# Side-chain chemistry at a nanobody interface with ribosomal protein uL13

The target was large ribosomal subunit protein uL13 from a Candidatus Woesearchaeota archaeon.

Target sequence: MNMIIDAKDTVLGRLATFAAKKALLGESVDVINSEKAVIIGRKEVILAKYKQRRARGGPHTGPYILRSPERLVKRTIRGMLPHKQEKGELALKKVRCYNGIPQSCVGKEAVTLENAKLCDRHMRYITVKQLALELGHKDA

Starting nanobody, numbered sequentially along the chain: QVQLQESGGGLVQPGGSLRLSCAASGSDFFVLSDGWYRQPPGKQREWVATIYALGPTDYADSVKGRFAISRDNAKNTVYLQMNDLKPEDTAVYYCNADFIIFESWGQGTQVTVSS

Predicted structure:
């Protein structure tokens, strides 16, 4: 079963939970509009924390730089999967994340996660695109 | 500000048990997974166990069958139940929380298995 999830205005953690669950059940998952996913919180706090992680790297994750929006979304989904086990590795391979809408998904029905959408009460957030731009990534 | 505080360490005889706790405070960010790591004397920090937000767990081969990680979301606390402890389990144990854009570490708690 192939599922296309529209990440526009969708809270990244909740999006990733849904995508990870589907992948563990054996479904192929495409996430489109990855750059339009949102992270709830104060922008300056989010940016400071991410810059700190880039500079230091964690013992478990190692040092790396996430500059593209689709990689951040996939990294978030990976972080929810037992990727050291075969089932987690297989699930991760079923997940693909895209900026915008790839040609392979044009005209196909995409799922909108209504209960995970940004709402009027979420006054403080940053898009994944905005995060990438602040880190020097060009036109996500 | 996210703060993680370990507790439950101590001195125990081989074959004994301990339960470590990691209480989290100050977090508004979504947690992807929680984990335990340890640093044996004179050695580098090594991974012990992980519990993912969706519930799956994973363990280092050296602790499988003896250690169990669990989470109580109501108390915002992660546990490591350590059974059949061996002298080689002696280490400072650190809890870790992986968030979307960063990770947080506790200060560590000493576990000493002595015979």
């Amino acid at each position: 079963m192939n599922m296309i999830i529209d990440a526009k205005d969708t809270v990244l953690g909740r999006l990733a939970t849904f995508a990870a669950k589907k992948a563990l059940l054996g479904e192929s998952v495409d996430v489109i509009n990855s750059e339009k996913a949102v992270i709830i919180g104060r922008k300056e706090v989010i940016l400071a924390k991410y810059k700190q992680r880039r500079a230091r790297g964690g013992p478990h994750t190692g040092p790396y730089i996430l500059r593209s929006p689709e990689r951040l979304v996939k990294r978030t989904i990976r972080g929810m999967l037992p990727h050291k086990q075969e089932k987690g590795e297989l699930a991760l391979k079923k997940v693909r994340c895209y900026n915008g809408i790839p040609q392979s998904c044009v005209g196909k029905e995409a799922v909108t996660l209504e209960n995970a959408k940004l709402c009027d009460r979420h006054m403080r957030y940053i898009t994944v695109k905005q995060l990438a731009l602040e880190l020097g990534h060009k036109d996500a | 500000q996210v703060q993680l505080q370990e507790s439950g360490g101590g001195l125990v005889q081989p074959g004994g048990s301990l339960r470590l706790s990691c209480a989290a405070s100050g977090s508004d960010f979504f947690v992807l997974s929680d984990g335990w790591y340890r640093q044996p004397p004179g050695k580098q920090r090594e991974w012990v166990a992980t519990i993912y937000a969706l519930g799956p767990t994973d363990y280092a081969d050296s602790v499988k069958g003896r250690f169990a990680i669990s989470r109580d979301n109501a108390k915002n606390t992660v546990y490591l139940q350590m059974n059949d402890l061996k002298p080689e389990d002696t280490a400072v144990y650190y809890c870790n929380a992986d968030f979307i854009i960063f990770e947080s570490w506790g200060q560590g708690t000493q576990v000493t298995v002595s015979s």

Every structure and outcome described here is a computed prediction, and none rests on a binding measurement.

## Hydrophobic contacts of the binding loops

The first variant changed the binder's CDR3 loop, Ile100 to Leu and Ile101 to Val, and it scored below the starting design. Leu100 kept the contacts with target Leu12 and Thr76 and added Ile39. Val101, one carbon shorter than isoleucine, still lay against target Tyr50 but no longer reached Ile46. That loss may have outweighed the gain, although the replacements were not tested separately. The starting sequence remained the working design.

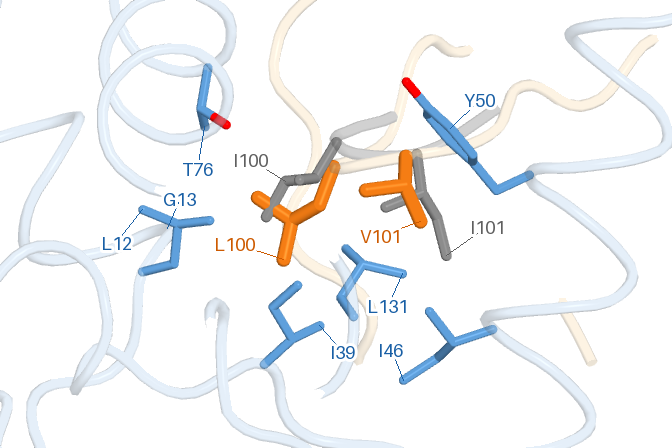
Binder Ile100 to Leu and Ile101 to Val near target Leu12, Ile39, Ile46, Tyr50 and Thr76, with old side chains gray, new ones orange and target residues blue. Dashes in these pictures mark polar contacts in a single prediction; only those that persist from model to model count as bonds in the text.

With Leu32 to Arg in CDR1 and Tyr52 to Asn in CDR2, computed binding went down sharply. Leu32 had rested on target Thr76, Gly79 and Met80, while the Tyr52 ring had covered the target stretch from Gly79 to Pro82. The variant could not be placed reliably on the target. Putting a charge and a small amide on this largely nonpolar surface was a plausible cause.

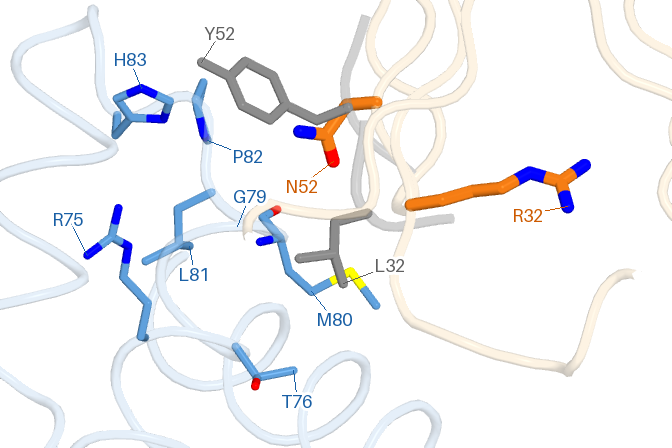
Binder Leu32 to Arg and Tyr52 to Asn, with target Thr76, Gly79, Met80, Leu81 and Pro82.

A single CDR1 replacement, Phe29 to Leu, underperformed in silico. The ring had spanned Val45 and Ile46 on a target helix, whereas leucine reached only Ile46. Elsewhere, binder Leu54 gained target Thr17, but binder Tyr52 lost Gly79, and target Arg53 lost its salt bridge to Asp98 and its hydrogen bond to the Phe102 backbone. The larger side chain may have helped seat the neighboring loops.

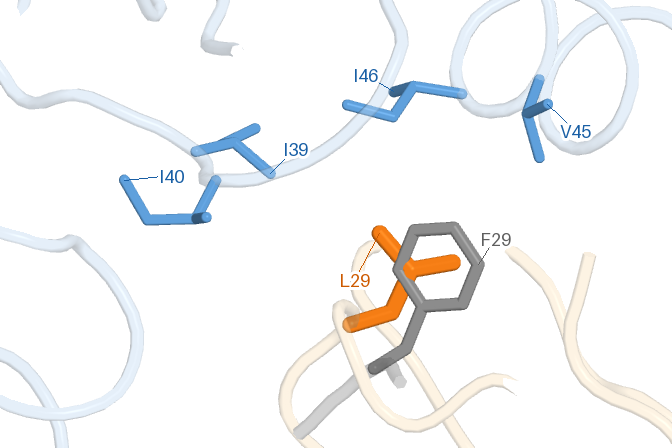
Binder Phe29 to Leu beside target Val45 and Ile46.

Pairing Tyr52 to Arg with Ile101 to Val left the score about level, and the working design stayed as it was. Arg52 kept contact with target Met80 and hydrogen-bonded to the backbone of Gly79 and Leu81, a natural role for a long hydrogen-bond donor. Val101 touched target Tyr50, Leu72 and Leu131. Against these gains, binder Thr57 and Asp58 loosened from target Gln85, and the Phe102 bond to target Arg53 disappeared. Gains and losses apparently balanced.

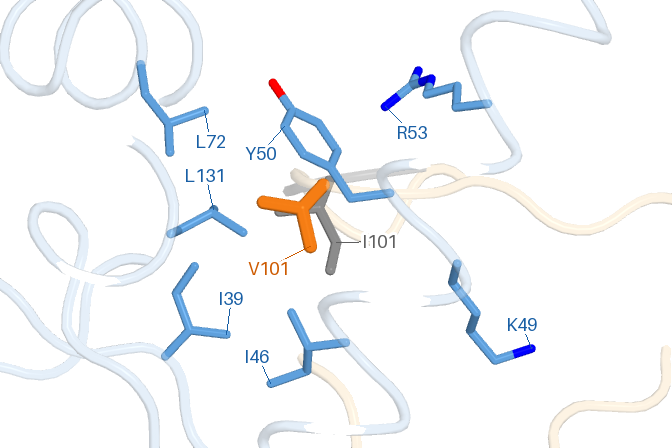
Binder Ile101 to Val among target Ile46, Tyr50, Leu72 and Leu131.

## CDR1 and CDR3 along the target helices

The variant with Phe30 to Ser and Asp34 to Ile, both in CDR1, outperformed the working design in silico and took its place. Phe30 had lain on target Gly13 and Met80, but serine only grazed Thr17. Position 34 had no stable target contact before or after.

The informative changes lay nearby. Binder Asp28 formed a salt bridge with target Arg14, and Val31 settled onto Gly13 and Arg14, while Leu32 left Thr76, Gly79 and Met80. Removing the bulky ring may have let the loop reseat, though an indirect effect of Ile34 was equally possible.

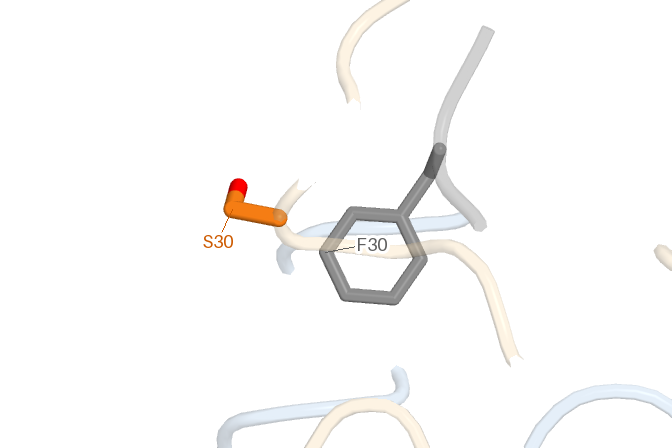
Binder Phe30 to Ser, with the old binder laid onto the new pose and no target residue close enough to be drawn.

The next variant combined Val31 to Glu, Ile34 to Met, Pro56 to Gly and Asp98 to Lys, and was far inferior by the score. Glu31 formed a salt bridge with target Arg14 and kept Gly13, but gave up valine's nonpolar contact with Arg14 and Thr17. Gly56 lost target Pro82, Lys98 lost the salt bridge to target Arg53, and Met34 stayed off the target. The Phe102 backbone bond also went. A new charge pair and scattered gains elsewhere evidently did not compensate, but no single replacement could be blamed.

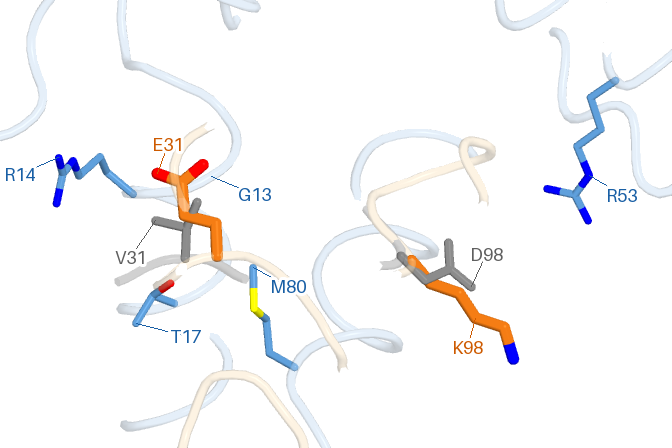
Binder Val31 to Glu and Asp98 to Lys, with target Gly13, Arg14, Thr17 and Arg53.

Ile100 to Leu and Ile101 to Val, now on the design carrying Ser30 and Ile34, left computed binding essentially unchanged and were not adopted. In this background Ile100 had touched target Arg75. Leu100 instead met Leu12, Ile39 and Thr76, and its backbone hydrogen-bonded to target Arg53. Val101 kept target Tyr50 and Leu131 but lost Ile39. The same pair had been harmful earlier, so its effect seemed to depend on how the loops were already seated.

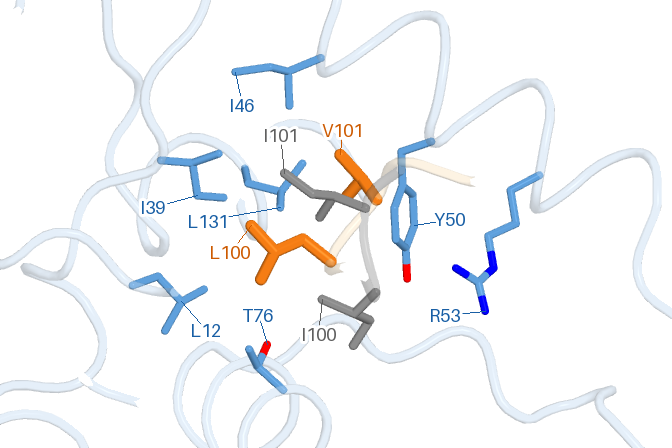
Binder Ile100 to Leu and Ile101 to Val, with target Leu12, Ile39, Tyr50, Arg53, Thr76 and Leu131.

## CDR2 from target Ala20 to Gln85

A variant carrying Ser30 to Gly, Ala53 to Glu, Leu54 to Ile and Asp58 to His scored far below the working design. No dependable complex emerged, so only the old contacts were known. Binder Ser30, Ala53 and Asp58 had merely brushed the target, while Leu54 had leaned on target Ala20 and Lys21. A charged glutamate near target Met80, or isoleucine's branch close to the backbone, might have fitted poorly.

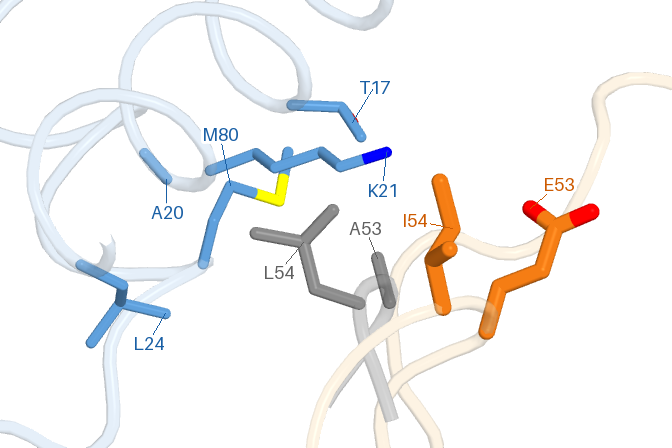
Binder Ala53 to Glu and Leu54 to Ile near target Thr17, Ala20, Lys21 and Met80.

Ser33 to Pro, Leu54 to Val, Ile100 to Val and Phe102 to Pro together underperformed badly in silico. The predicted placement was again uncertain. Ser33 had hydrogen-bonded to the backbone of target Gly79, and Phe102 had lain on target Lys49 while its backbone bonded to Arg53. Proline lacks both a hydroxyl and a backbone NH and restricts loop shape, so either proline could have been disruptive. The valines also shortened side chains that had touched target Ala20, Lys21 and Arg75.

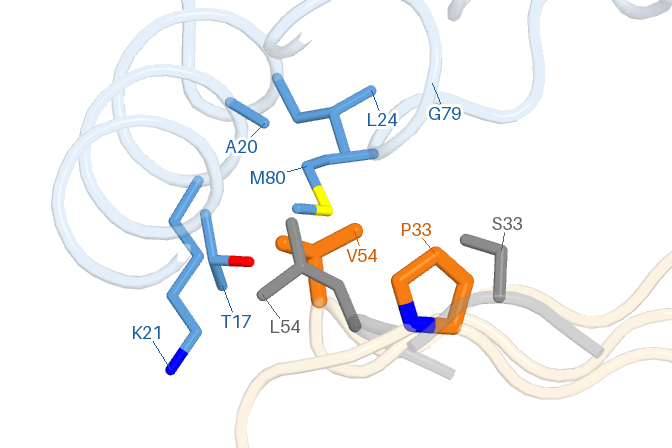
Binder Ser33 to Pro and Leu54 to Val, with target Ala20, Lys21, Gly79 and Met80.

When Leu54 to Lys was tested alone, computed binding went down steeply. The model found no convincing arrangement for the complex. Leucine had suited the methyl group of target Ala20 and the hydrocarbon stem of Lys21. Lysine probably brought an unwelcome positive charge to that same spot, next to the charge of Lys21.

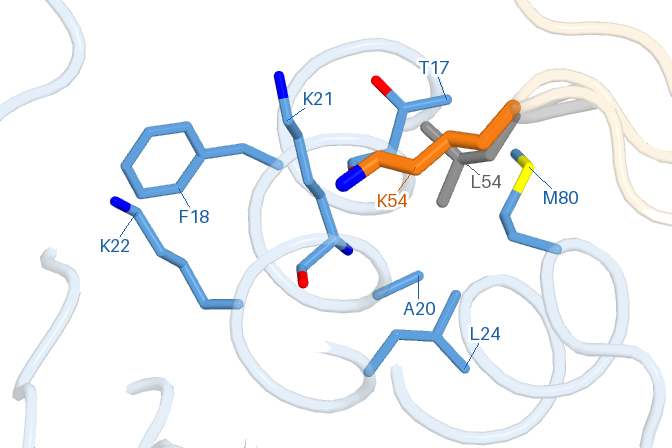
Binder Leu54 to Lys, with the variant laid onto the earlier design's pose near target Ala20, Lys21, Lys22 and Leu24.

Thr57 to Asn, also in CDR2, was much inferior by the score. Yet its backbone hydrogen bond to target Gln85 survived, binder Leu54 gained a backbone bond with target Met80, and Ile101 gained target Ile46. The contacts did not explain this result.

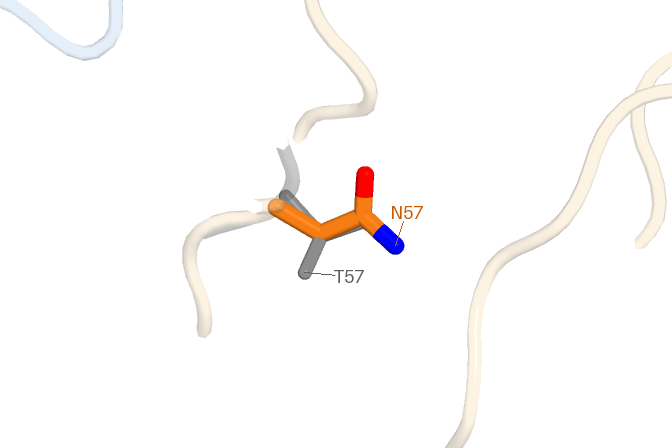
Binder Thr57 to Asn, with no target residue close enough to be drawn.

## CDR3 and the surface around target Arg53

With Asp98 to Gly and Ile100 to Ser, the variant scored about even with the working design and was set aside. Target Arg53 lost both the Asp98 salt bridge and the Phe102 backbone bond. Ser100 exchanged isoleucine's contact with target Arg75 for contact and a hydrogen bond with Thr76. The salt bridge thus appeared dispensable, at least in this combination.

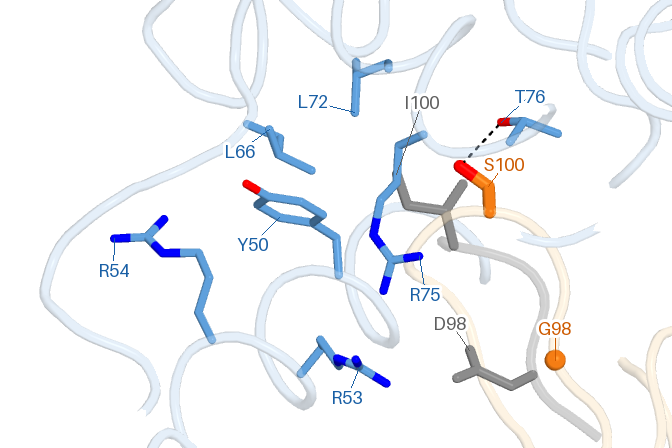
Binder Asp98 to Gly and Ile100 to Ser near target Arg53, Arg75 and Thr76.

Ser33 to Asn together with Asp98 to Lys underperformed in silico. Asn33 preserved the hydrogen bond to the target Gly79 backbone, while Lys98 found no steady partner. The binder shifted: Val31 left target Gly13 and Thr17, and Tyr52 left Met80, although Leu54 gained Thr17 and Leu24, and Ile101 gained Lys49. The larger asparagine may have displaced CDR1, but the charge reversal could also have contributed.

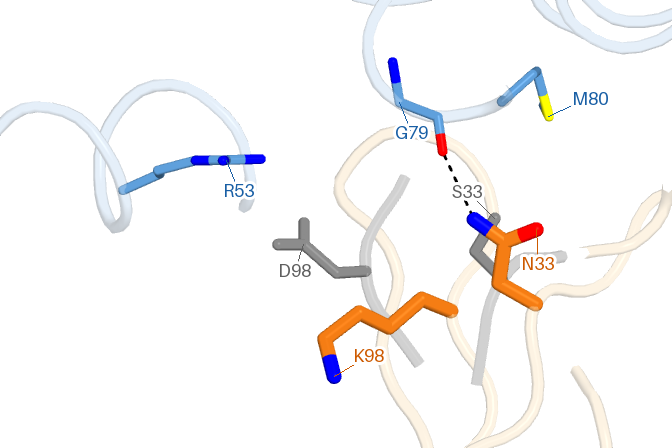
Binder Ser33 to Asn and Asp98 to Lys, with target Arg53, Gly79 and Met80.

The combination of Ala53 to Pro, Asp98 to Lys, Ile100 to Leu and Ile101 to Val was superior by the score, and all four replacements entered the working design. Binder Pro53 sat against target Met80, which alanine had only skimmed. Leu100 moved onto target Ile39 and Thr76, and Val101 lay against target Lys49, Tyr50 and Arg53. Lys98 again had no stable contact. Binder Val31 lost target Arg14, and Phe102 lost its backbone bond.

The Leu100 and Val101 pair had been neutral on this background, and Lys98 had appeared only in poorer variants. Proline's rigid, nonpolar ring was therefore an attractive explanation, but no variant isolated it.

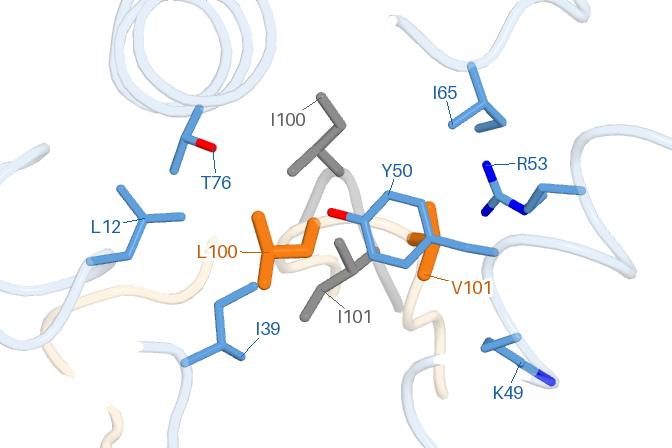
Binder Ile100 to Leu and Ile101 to Val, with target Ile39, Lys49, Tyr50, Arg53 and Thr76.

## CDR2 and the target loop around Pro82

Asp58 to Tyr scored below the updated working design. Aspartate had made only glancing contact with target Gln85, whereas tyrosine lay against Pro82 and Gln85 and hydrogen-bonded to the latter. However, the backbone of binder Thr57 lost its own bond to Gln85. The ring may have won its contacts at the expense of a better-placed one.

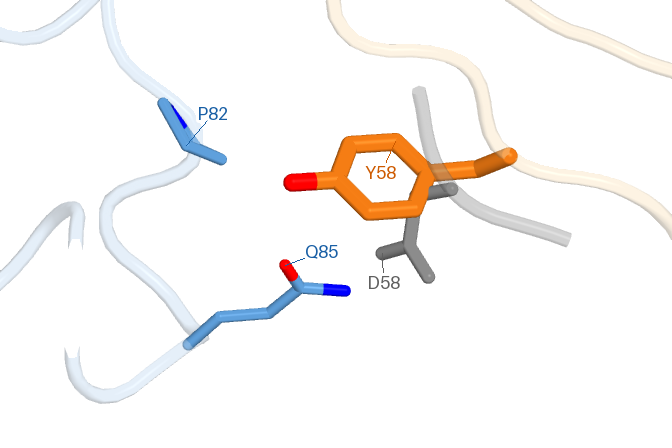
Binder Asp58 to Tyr beside target Pro82 and Gln85.

For Asp28 to Ser, Ser30 to Leu, Tyr52 to His and Leu54 to Val, computed binding went down by a wide margin. Ser28 lost the salt bridge to target Arg14, and Leu30 remained peripheral. His52 kept target Met80, Leu81 and Pro82. Val54 kept target Ala20 and Lys21, adding Leu24 and a backbone bond with Met80. The missing salt bridge was the clearest loss, though the smaller side chains at 52 and 54 may also have fitted less snugly.

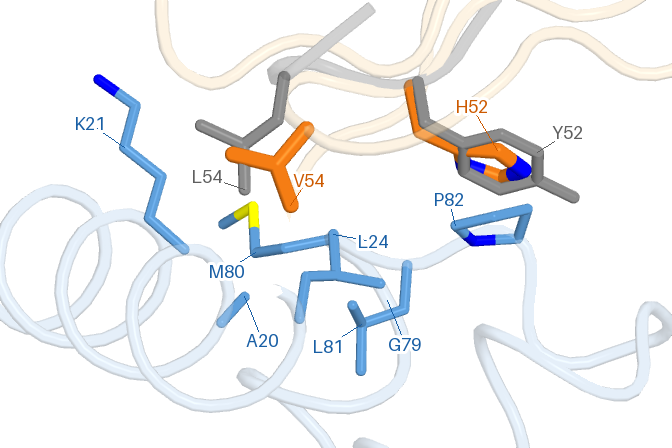
Binder Tyr52 to His and Leu54 to Val, with target Ala20, Lys21, Leu24, Met80, Leu81 and Pro82.

The single replacement Pro56 to Asp outperformed the working design in silico and was kept. Aspartate retained proline's contact with target Pro82 and added a salt bridge to Lys87. Gaining a charge partner without surrendering the existing contact was the likely benefit. Glycine, tried here earlier among other replacements, had offered neither interaction.

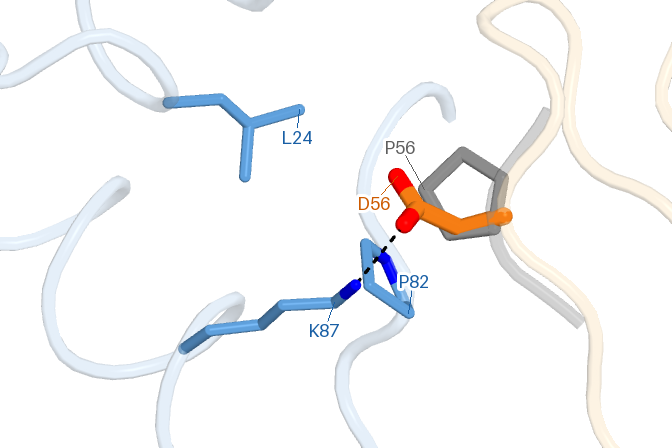
Binder Pro56 to Asp with target Pro82 and Lys87.

## What the target asks of a binder

The best design overall carried Ser30, Ile34, Pro53, Asp56, Lys98, Leu100 and Val101. It scored far above the starting nanobody, and its interface was predicted with confidence.

Final sequence: QVQLQESGGGLVQPGGSLRLSCAASGSDFSVLSIGWYRQPPGKQREWVATIYPLGDTDYADSVKGRFAISRDNAKNTVYLQMNDLKPEDTAVYYCNAKFLVFESWGQGTQVTVSS

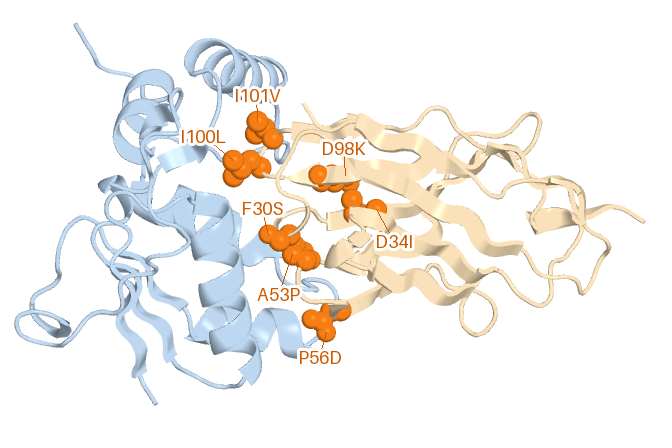
The whole final complex, with the target pale blue, the binder pale orange and side chains that differ from the start as orange spheres.

The predictions favored a nonpolar center. Binder Tyr52 covered target Met80, Leu81 and Pro82, with Pro53 and Phe99 also on Met80. Leu54 rested on target Ala20 and Lys21, and Val31 on Gly13 and Arg14. In CDR3, hydrophobic Leu100 met target Ile39 and Thr76, while Val101 and Phe102 together covered Ile46, Lys49, Tyr50 and Arg53.

Around this center, the predictions favored acidic side chains facing basic ones: binder Asp28 with target Arg14 and, on the most direct evidence, Asp56 with Lys87. Small polar residues supplied hydrogen bonds, from binder Ser30 to target Arg14, Ser33 to the Gly79 backbone, and Asp58 and the Thr57 backbone to Gln85. An acid at binder position 98 was not required.

Single replacements argued against lysine at binder position 54, asparagine at 57, tyrosine at 58 and, in the starting design, leucine in place of Phe29. Prolines at 33 and 102, arginine at 32 and removal of Asp28 were suspect too, but only as parts of combinations. Added contacts did not reliably raise predicted binding, especially when they displaced existing ones.